# Mutating a nanobody against a Legionella coiled-coil protein

The target is a coiled-coil protein from Legionella, possibly just one domain of it.

Target sequence: MPEGLFKCAYDDNPESYIQEIRSDLLVLNENTNANSVQFLASRIARKINVLVCLCQLHEKKIPQSYTASLTIQTLATRQQWLQQLEHKIHSLEEQKQSLARRLTECLKRSPRDDQAILILQKDLGELEKQITLAKETEKKMTS

Starting nanobody, numbered sequentially along the chain: DVQLVESGGGLVQPGGSLRLSCAASESINDDTTMAWYRQGPGEQRELVAVILGPDQPSYADSVKGRFTISRDNAKNMVYLLMSNLRPEDTAVYYCNRISQDPWGQGTQVTVSS

Backbone model:
Amino acid sequence: MPEGLFKCAYDDNPESYIQEIRSDLLVLNENTNANSVQFLASRIARKINVLVCLCQLHEKKIPQSYTASLTIQTLATRQQWLQQLEHKIHSLEEQKQSLARRLTECLKRSPRDDQAILILQKDLGELEKQITLAKETEKKMTS
Amino acid sequence: DVQLVESGGGLVQPGGSLRLSCAASESINDDTTMAWYRQGPGEQRELVAVILGPDQPSYADSVKGRFTISRDNAKNMVYLLMSNLRPEDTAVYYCNRISQDPWGQGTQVTVSS
């Protein structure tokens, strides 16, 4: 479970958070850009933490069948998110290998194409940073 | 961000060898692509070697066959073994992540003819 609970209020609507997460998951599934994947992963994680908070807040104040249903939906939503994020991280790692091969080819050429090397370095570095952040988000949600 | 400290430079004769070291302040792992750069007098800093993953090195044409990049993640170290040094290798050598965090002070290599 994530470290530290986010604040939630009794009148927060869990169905609204579930719907927002579903929308974010659709956008995540369509994205190939590393910055967008990392951003969406973090945003979905925060909303899942709110759902966990709501499950705990409502446990003693709402009929047990409703609370059990909300808990099941929250767990299913987290599992779907983890599966999709894992697939996206793998896709980003393949993009990283493709950029690395292109950088290797540019380094071998004579004369050097310094502009291409600069662009590939920047792109590889940014991609690597976003992959690391996405993996950290995944790890926090599985512990 | 990761702080990087280069060492191992010095004065050598042409044909000599040096081993440069780079100590990272934080854990590095195989997901972190590390690189060595150099900057000669009045020149721009240039990429000379990169290592992707545990054992995928690549080298600029000017140093291929003479330089070897390696990493030891357990010690948070990256190395550059330089062999058959030439006067044109004279430069300040820098280590960095490929994302180009703030540069360290570098280590001076001087190949005296």

Every structure and outcome here is a computed prediction, and none rests on a binding measurement.

## 1. S58T+S99H

The nanobody's Ser58, in CDR2, hydrogen-bonds to the target's Thr104 and rests against it, while Ser99, in CDR3, lies against the target's Gly125. The double mutation is predicted to be deleterious relative to the starting design, which remains the template.

The variant has no reliable binding pose. A glycine lets a partner come very close to a helix, so histidine may be too bulky there, but this variant cannot separate the two mutations.

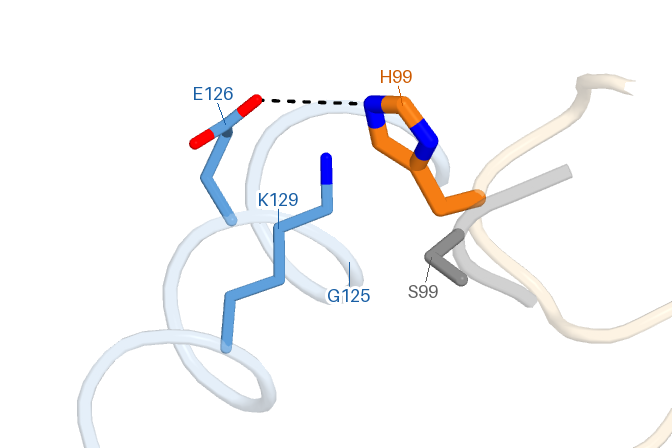
S99H beside the target's Gly125, Glu126 and Lys129, with the old side chain in gray, the new one in orange and target residues in blue. Dashes in these pictures mark polar contacts in a single prediction; the text follows the consensus of the predictions, so the two can differ.

## 2. T32H+Y59R

Both nanobody positions are peripheral: Thr32 in CDR1 grazes the target's Glu128, and Tyr59 in CDR2 grazes its Leu107. The pair underperforms in silico and is dropped.

No dependable pose emerges. Such faint original contacts do little to explain the loss, and either mutation could be responsible.

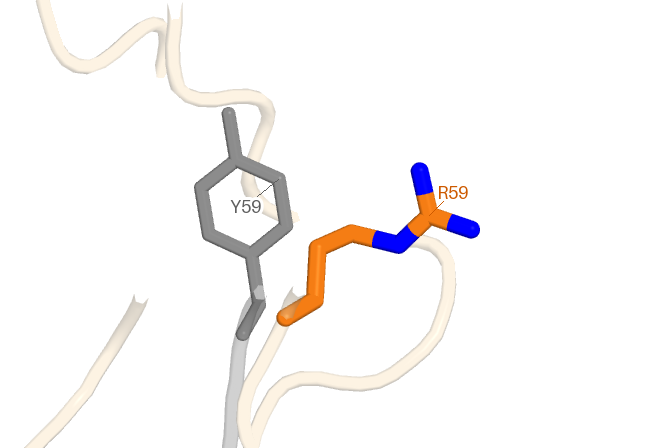
Y59R in close-up, with no target residue near enough to be drawn.

## 3. T32I

CDR1's Thr32, with its light touch on the target's Glu128, now becomes isoleucine on its own. This is predicted to be beneficial, and the variant becomes the template.

Ile32 still only brushes Glu128, and now also the target's Lys96. Isoleucine keeps threonine's branching while adding nonpolar surface, which might help shape the loop, but the contacts are too slight to account for the gain.

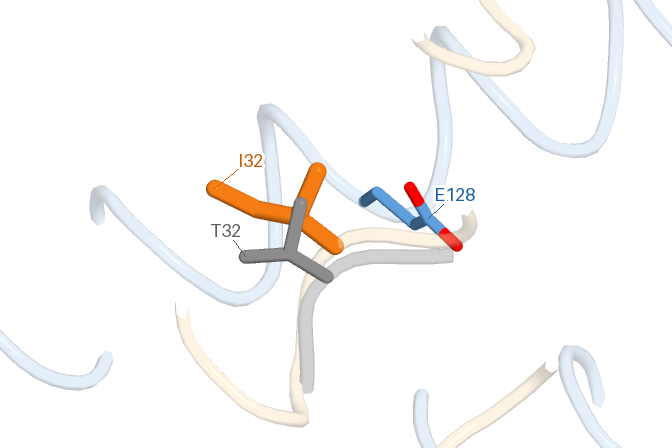
T32I next to the target's Glu128.

## 4. T33Y

Thr33, in CDR1, hydrogen-bonds to the target's Glu128 through both backbone and side chain. With tyrosine in its place, the variant underperforms the template by a wide margin in silico.

Its position on the target becomes uncertain. Tyrosine also has a hydroxyl, but carries it at the far end of a ring, probably too distant from the backbone to reproduce threonine's compact grip on the carboxylate.

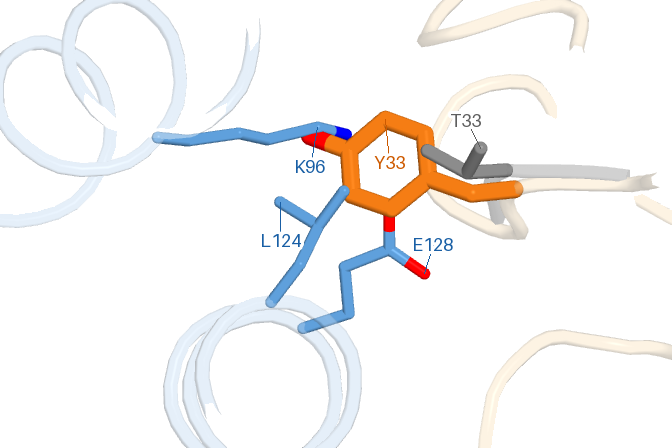
T33Y laid onto the template's pose, with the target's Lys96, Leu124 and Glu128.

## 5. S58N

Ser58 in CDR2 sits against the target's Thr104 and hydrogen-bonds to it. Asparagine here is predicted to be strongly deleterious, so the serine stays.

Asn58 keeps both the hydrogen bond and the packing with Thr104, which leaves the loss unexplained by contacts. The amide may fit less comfortably than a small hydroxyl. A surviving hydrogen bond evidently does not guarantee an equally good design.

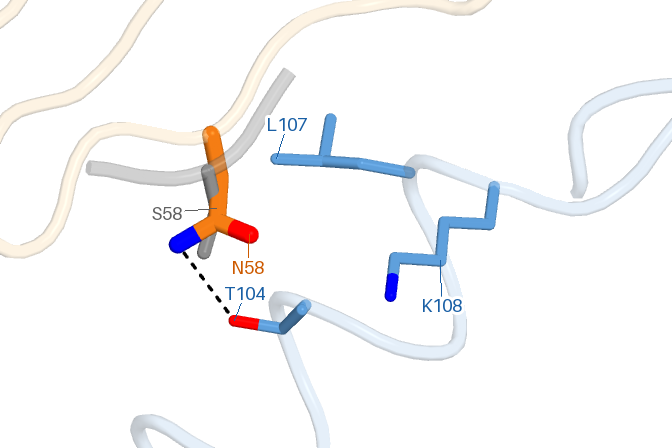
S58N with the target's Thr104, Leu107 and Lys108.

## 6. V50Y

The nanobody's Val50, in CDR2, makes a hydrophobic contact with the target's Leu103. In silico, the tyrosine variant underperforms badly and is discarded.

It cannot be placed on the target with confidence. Valine already reaches the helix, so a large ring probably has nowhere to go without pushing the partners apart.

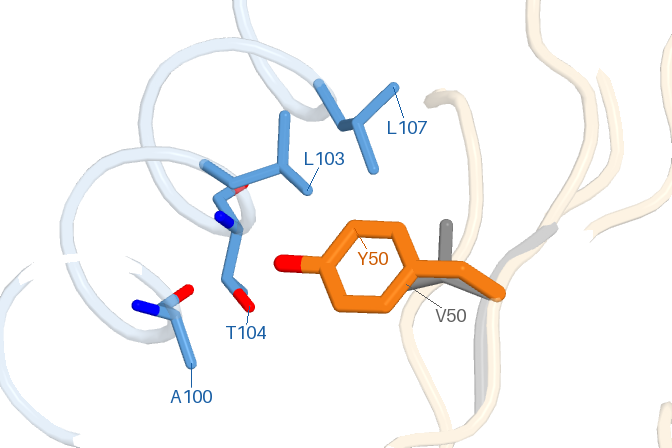
V50Y overlaid on the template's pose, near the target's Ala100, Leu103, Thr104 and Leu107.

## 7. T33L+S99Y

These mutations replace CDR1's Thr33, hydrogen-bonded to the target's Glu128, and CDR3's Ser99, which lies against its Gly125. Together they are predicted to be highly deleterious, and neither is kept.

The modelled complex is unreliable. Leucine has no side-chain donor for Glu128, and tyrosine could crowd the helix at Gly125. Either problem might be enough.

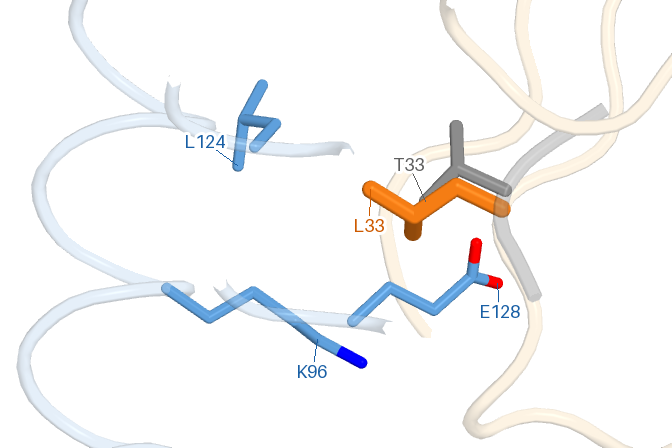
T33L among the target's Lys96, Leu124 and Glu128.

## 8. D31S

Asp31 in CDR1 has mixed surroundings. It packs and forms a salt bridge with the target's Lys135, and its backbone hydrogen-bonds to Lys96, but it also sits near the like-charged Glu93. Serine underperforms the template in silico, so the aspartate is retained.

Ser31 keeps the backbone bond to Lys96 and escapes the repulsion, but offers Lys135 only a neutral hydrogen bond. The salt bridge and packing seem to be worth more than the nearby glutamate costs.

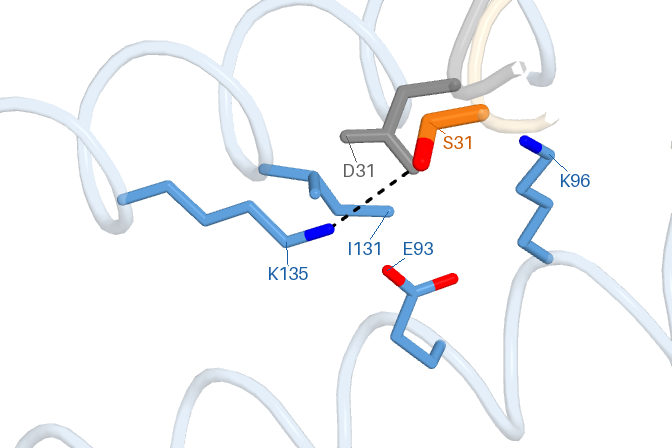
D31S with the target's Glu93, Lys96, Ile131 and Lys135.

## 9. Y59Q

Tyr59 in CDR2 has only a glancing contact with the target's Leu107. The glutamine variant outperforms the template in silico and takes its place, carrying T32I+Y59Q.

Gln59 lightly touches the target's Leu107 and Lys108, while the nanobody's Ser58 loses its hydrogen bond to Thr104. A flexible, neutral polar residue may suit this edge better than a ring, though the contacts offer no clear reason for the gain.

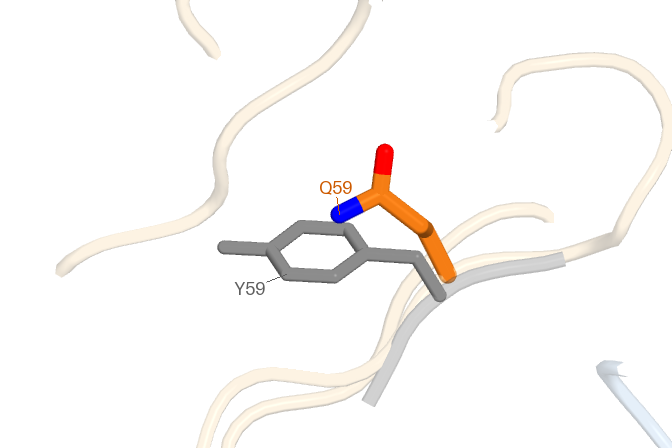
Y59Q, with no target residue within drawing range.

## 10. I98V

CDR3's Ile98 nestles against the target's Gln121 and Leu124. Shortening it by one carbon is predicted to be severely deleterious, and the template is unchanged.

Val98 still reaches Leu124 but loses Gln121. The nanobody's Thr33 picks up packing with Leu124, evidently without making up the difference. Isoleucine's extra reach probably lets it span this part of the helix.

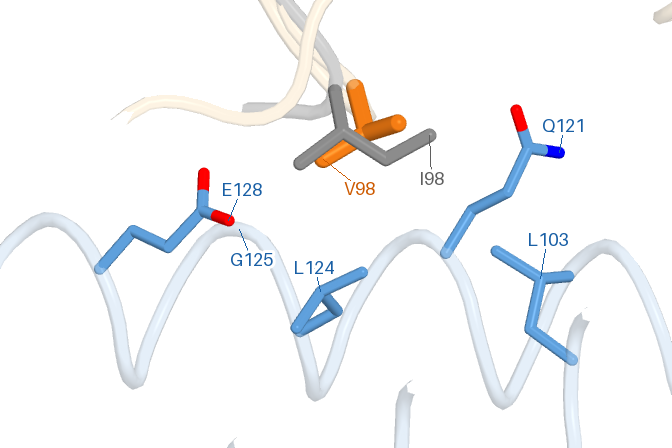
I98V facing the target's Leu103, Gln121, Leu124, Gly125 and Glu128.

## 11. T33Y

This mutation returns on the template that now includes Gln59, where Thr33 still bonds to the target's Glu128 by backbone and side chain. The variant again underperforms heavily in silico.

Once more there is no trustworthy pose. The same result in both backgrounds suggests a local mismatch between the ring and the space beside Glu128.

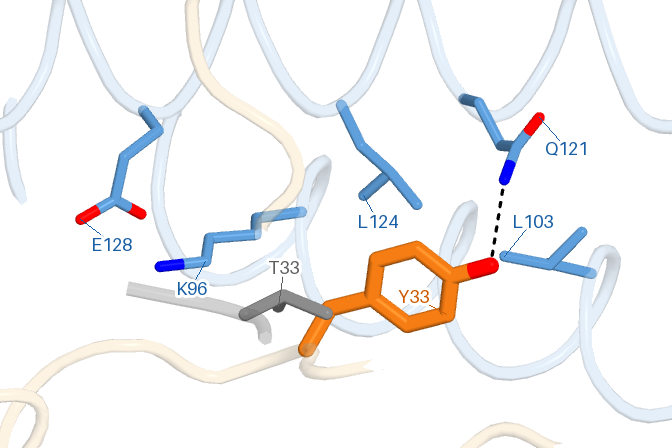
T33Y with the target's Lys96, Leu103, Gln121, Leu124 and Glu128.

## 12. D31S+I98V

This variant combines changes at CDR1's Asp31, the salt-bridge partner of the target's Lys135, and CDR3's Ile98, which contacts Gln121 and Leu124. The combination is predicted to be very deleterious and is set aside.

Each mutation alone was unfavorable but still gave a defined pose, whereas together they do not. Weakening separate anchors at once probably leaves too little to fix the nanobody's position.

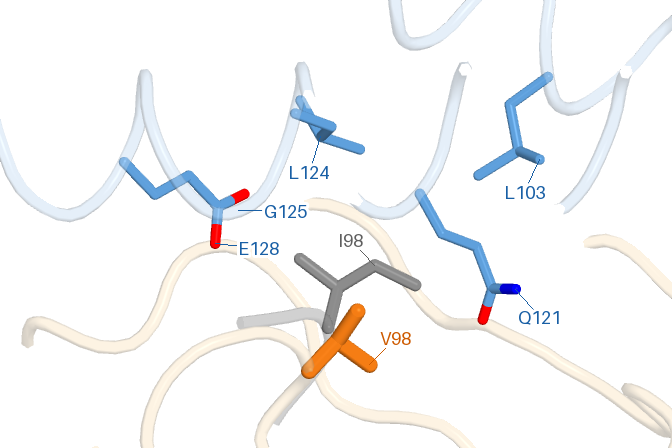
I98V placed on the template's pose, with the target's Leu103, Gln121, Leu124, Gly125 and Glu128.

## 13. S58T

In the current template, CDR2's Ser58 rests on the target's Thr104 without a hydrogen bond. Threonine is predicted to be neutral, and the template keeps serine.

Thr58 touches Thr104 and also the target's Leu107, so there appears to be room for a methyl group but little reward for it. This points toward S99H as the trouble in variant 1, although the template has changed since then.

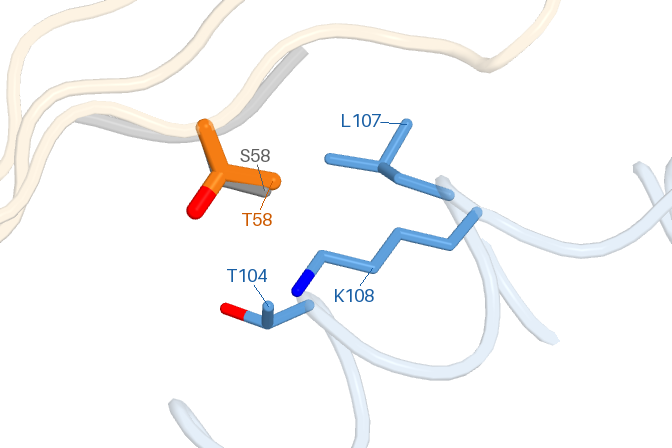
S58T alongside the target's Thr104, Leu107 and Lys108.

## 14. L52R

Leu52 in CDR2 covers the target's Ala100. Mutating it to arginine gives a variant that underperforms sharply in silico and goes no further.

No convincing pose is found. An alanine surface offers nothing to compensate a charge, so burying a guanidinium group against it is likely to be costly.

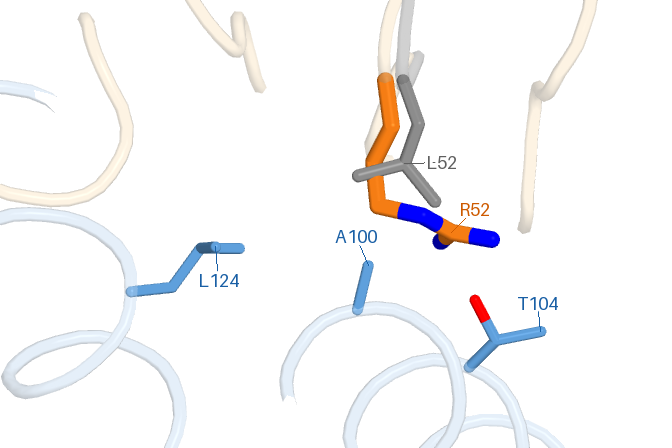
L52R superposed on the template's pose, near the target's Ala100, Thr104 and Leu124.

## 15. T33V

Valine keeps the shape of CDR1's Thr33 but puts a methyl in place of the hydroxyl that bonds to the target's Glu128. The swap is predicted to be strongly deleterious, so threonine remains.

The binding mode is no longer well defined. Because size hardly changes, this is the clearest evidence that the hydroxyl itself matters, presumably as a donor to the glutamate.

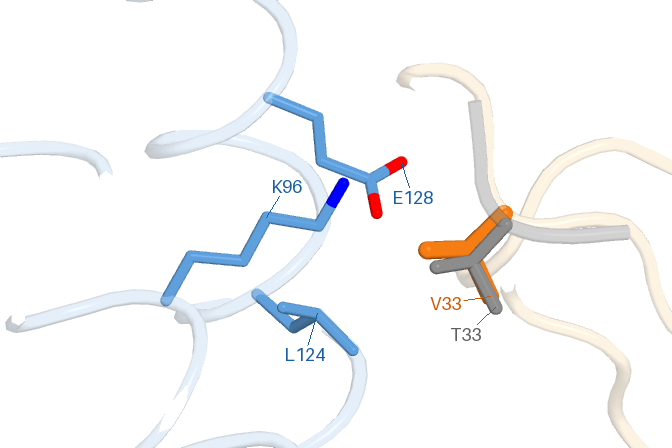
T33V set onto the template's pose, with the target's Lys96, Leu124 and Glu128.

## 16. V50Y

In this template, CDR2's Val50 leans on the target's Leu107, where earlier it contacted Leu103. Tyrosine underperforms by a large margin in silico here too, and is not adopted.

The pose is again uncertain. Whichever leucine the valine touches, the gap seems too narrow for tyrosine.

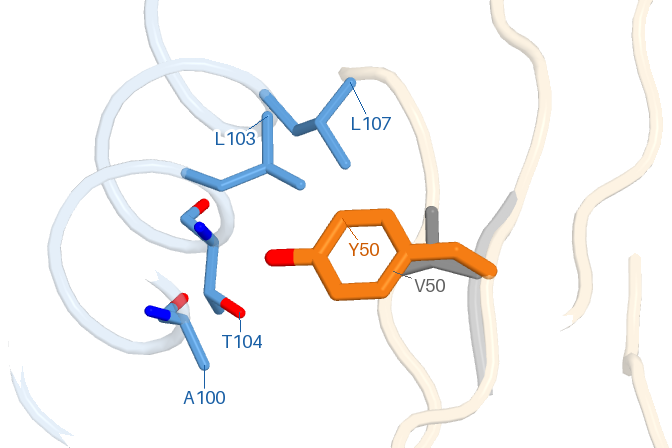
V50Y mapped onto the template's pose, beside the target's Ala100, Leu103, Thr104 and Leu107.

## 17. I32A+S58D

The nanobody's Ile32 skims the target's Lys96 and Glu128, and its Ser58 lies against Thr104. This pair is predicted to be highly deleterious, leaving the template as it is.

The variant does not settle into a credible pose. Alanine removes the side chain that helped in variant 3, while aspartate adds a charge where the similarly shaped asparagine fared poorly. Their separate shares are unknown.

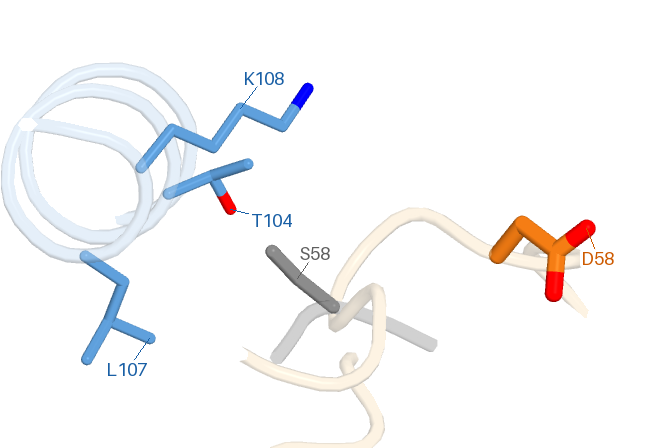
S58D in the template's pose, with the target's Thr104, Leu107 and Lys108.

## 18. T33S+L52F

Thr33 in CDR1 holds the target's Glu128 by backbone and side-chain hydrogen bonds, and Leu52 in CDR2 sits over its Ala100. The double mutant outperforms the template in silico and replaces it.

Ser33 preserves the bonds to Glu128, consistent with a need for a short hydroxyl side chain. Phe52 keeps Ala100 and extends to the target's Leu103 and Leu124. Elsewhere, the nanobody's Asp31 gains packing with Ile131, its Leu47 gains Leu103, and its Ser58 recovers the hydrogen bond to Thr104.

The ring plausibly fills a hydrophobic patch, perhaps helped by the smaller serine. Neither mutation is tested alone, so the credit belongs to the pair.

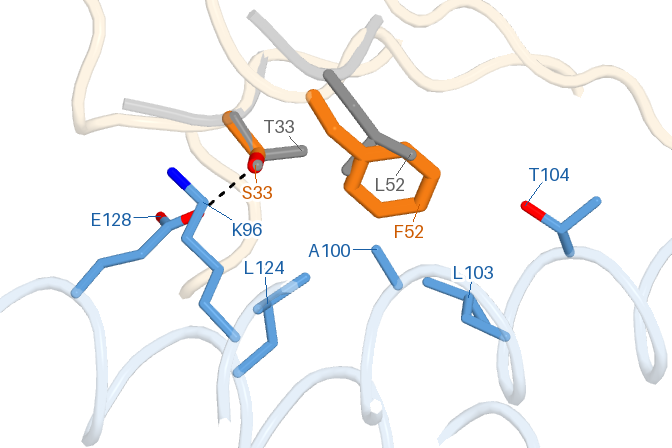
L52F and T33S with the target's Lys96, Ala100, Leu103, Thr104, Leu124 and Glu128.

## The best design and what the target favors

Variant 18 is the best overall, carrying T32I+T33S+L52F+Y59Q. It far outperforms the starting nanobody in silico, though its predicted interface is only moderately confident.

Final sequence: DVQLVESGGGLVQPGGSLRLSCAASESINDDISMAWYRQGPGEQRELVAVIFGPDQPSQADSVKGRFTISRDNAKNMVYLLMSNLRPEDTAVYYCNRISQDPWGQGTQVTVSS

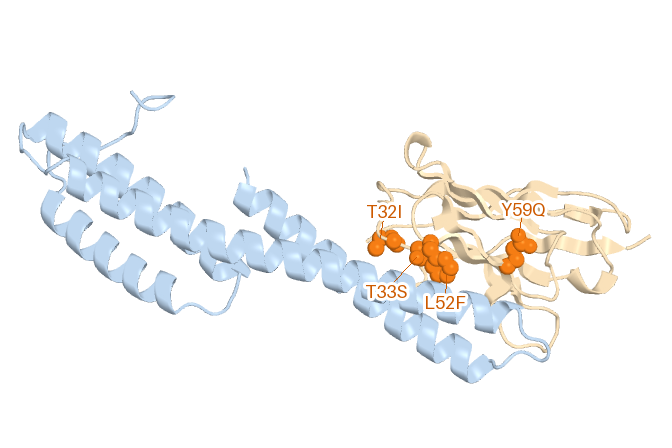
The final complex, with the target in pale blue, the nanobody in pale orange and the side chains that differ from the start as orange spheres.

The predictions favor a binder that covers the target's helical patch of Ala100, Leu103, Leu107 and Leu124 with well-fitted nonpolar side chains. Here that means valine at nanobody position 50, isoleucine at 98 and phenylalanine at 52, the last introduced together with Ser33.

Around that patch they favor specific polar partners: a short hydroxyl side chain at 33 for the target's Glu128, aspartate at 31 for its Lys135, and serine or threonine at 58 against its Thr104. At the edges, the nanobody's Ile32 and Gln59 are preferred, for reasons the contacts leave unclear.

The framework also contributes in the model, although no variant tests it. The nanobody's Tyr37 hydrogen-bonds to the target's Gln121, Glu46 forms a salt bridge with Arg112, Leu47 packs against Leu103, Leu107 and Gln121, and Asp61 makes a backbone hydrogen bond with Leu107.

The predictions argue against losing the hydroxyl at nanobody position 33, tyrosine at 33 or 50, arginine at 52, asparagine at 58, removing the charge at 31 and shortening Ile98. Large residues at 99, facing the target's Gly125, and aspartate at 58 also look risky, though they appear only in double mutants.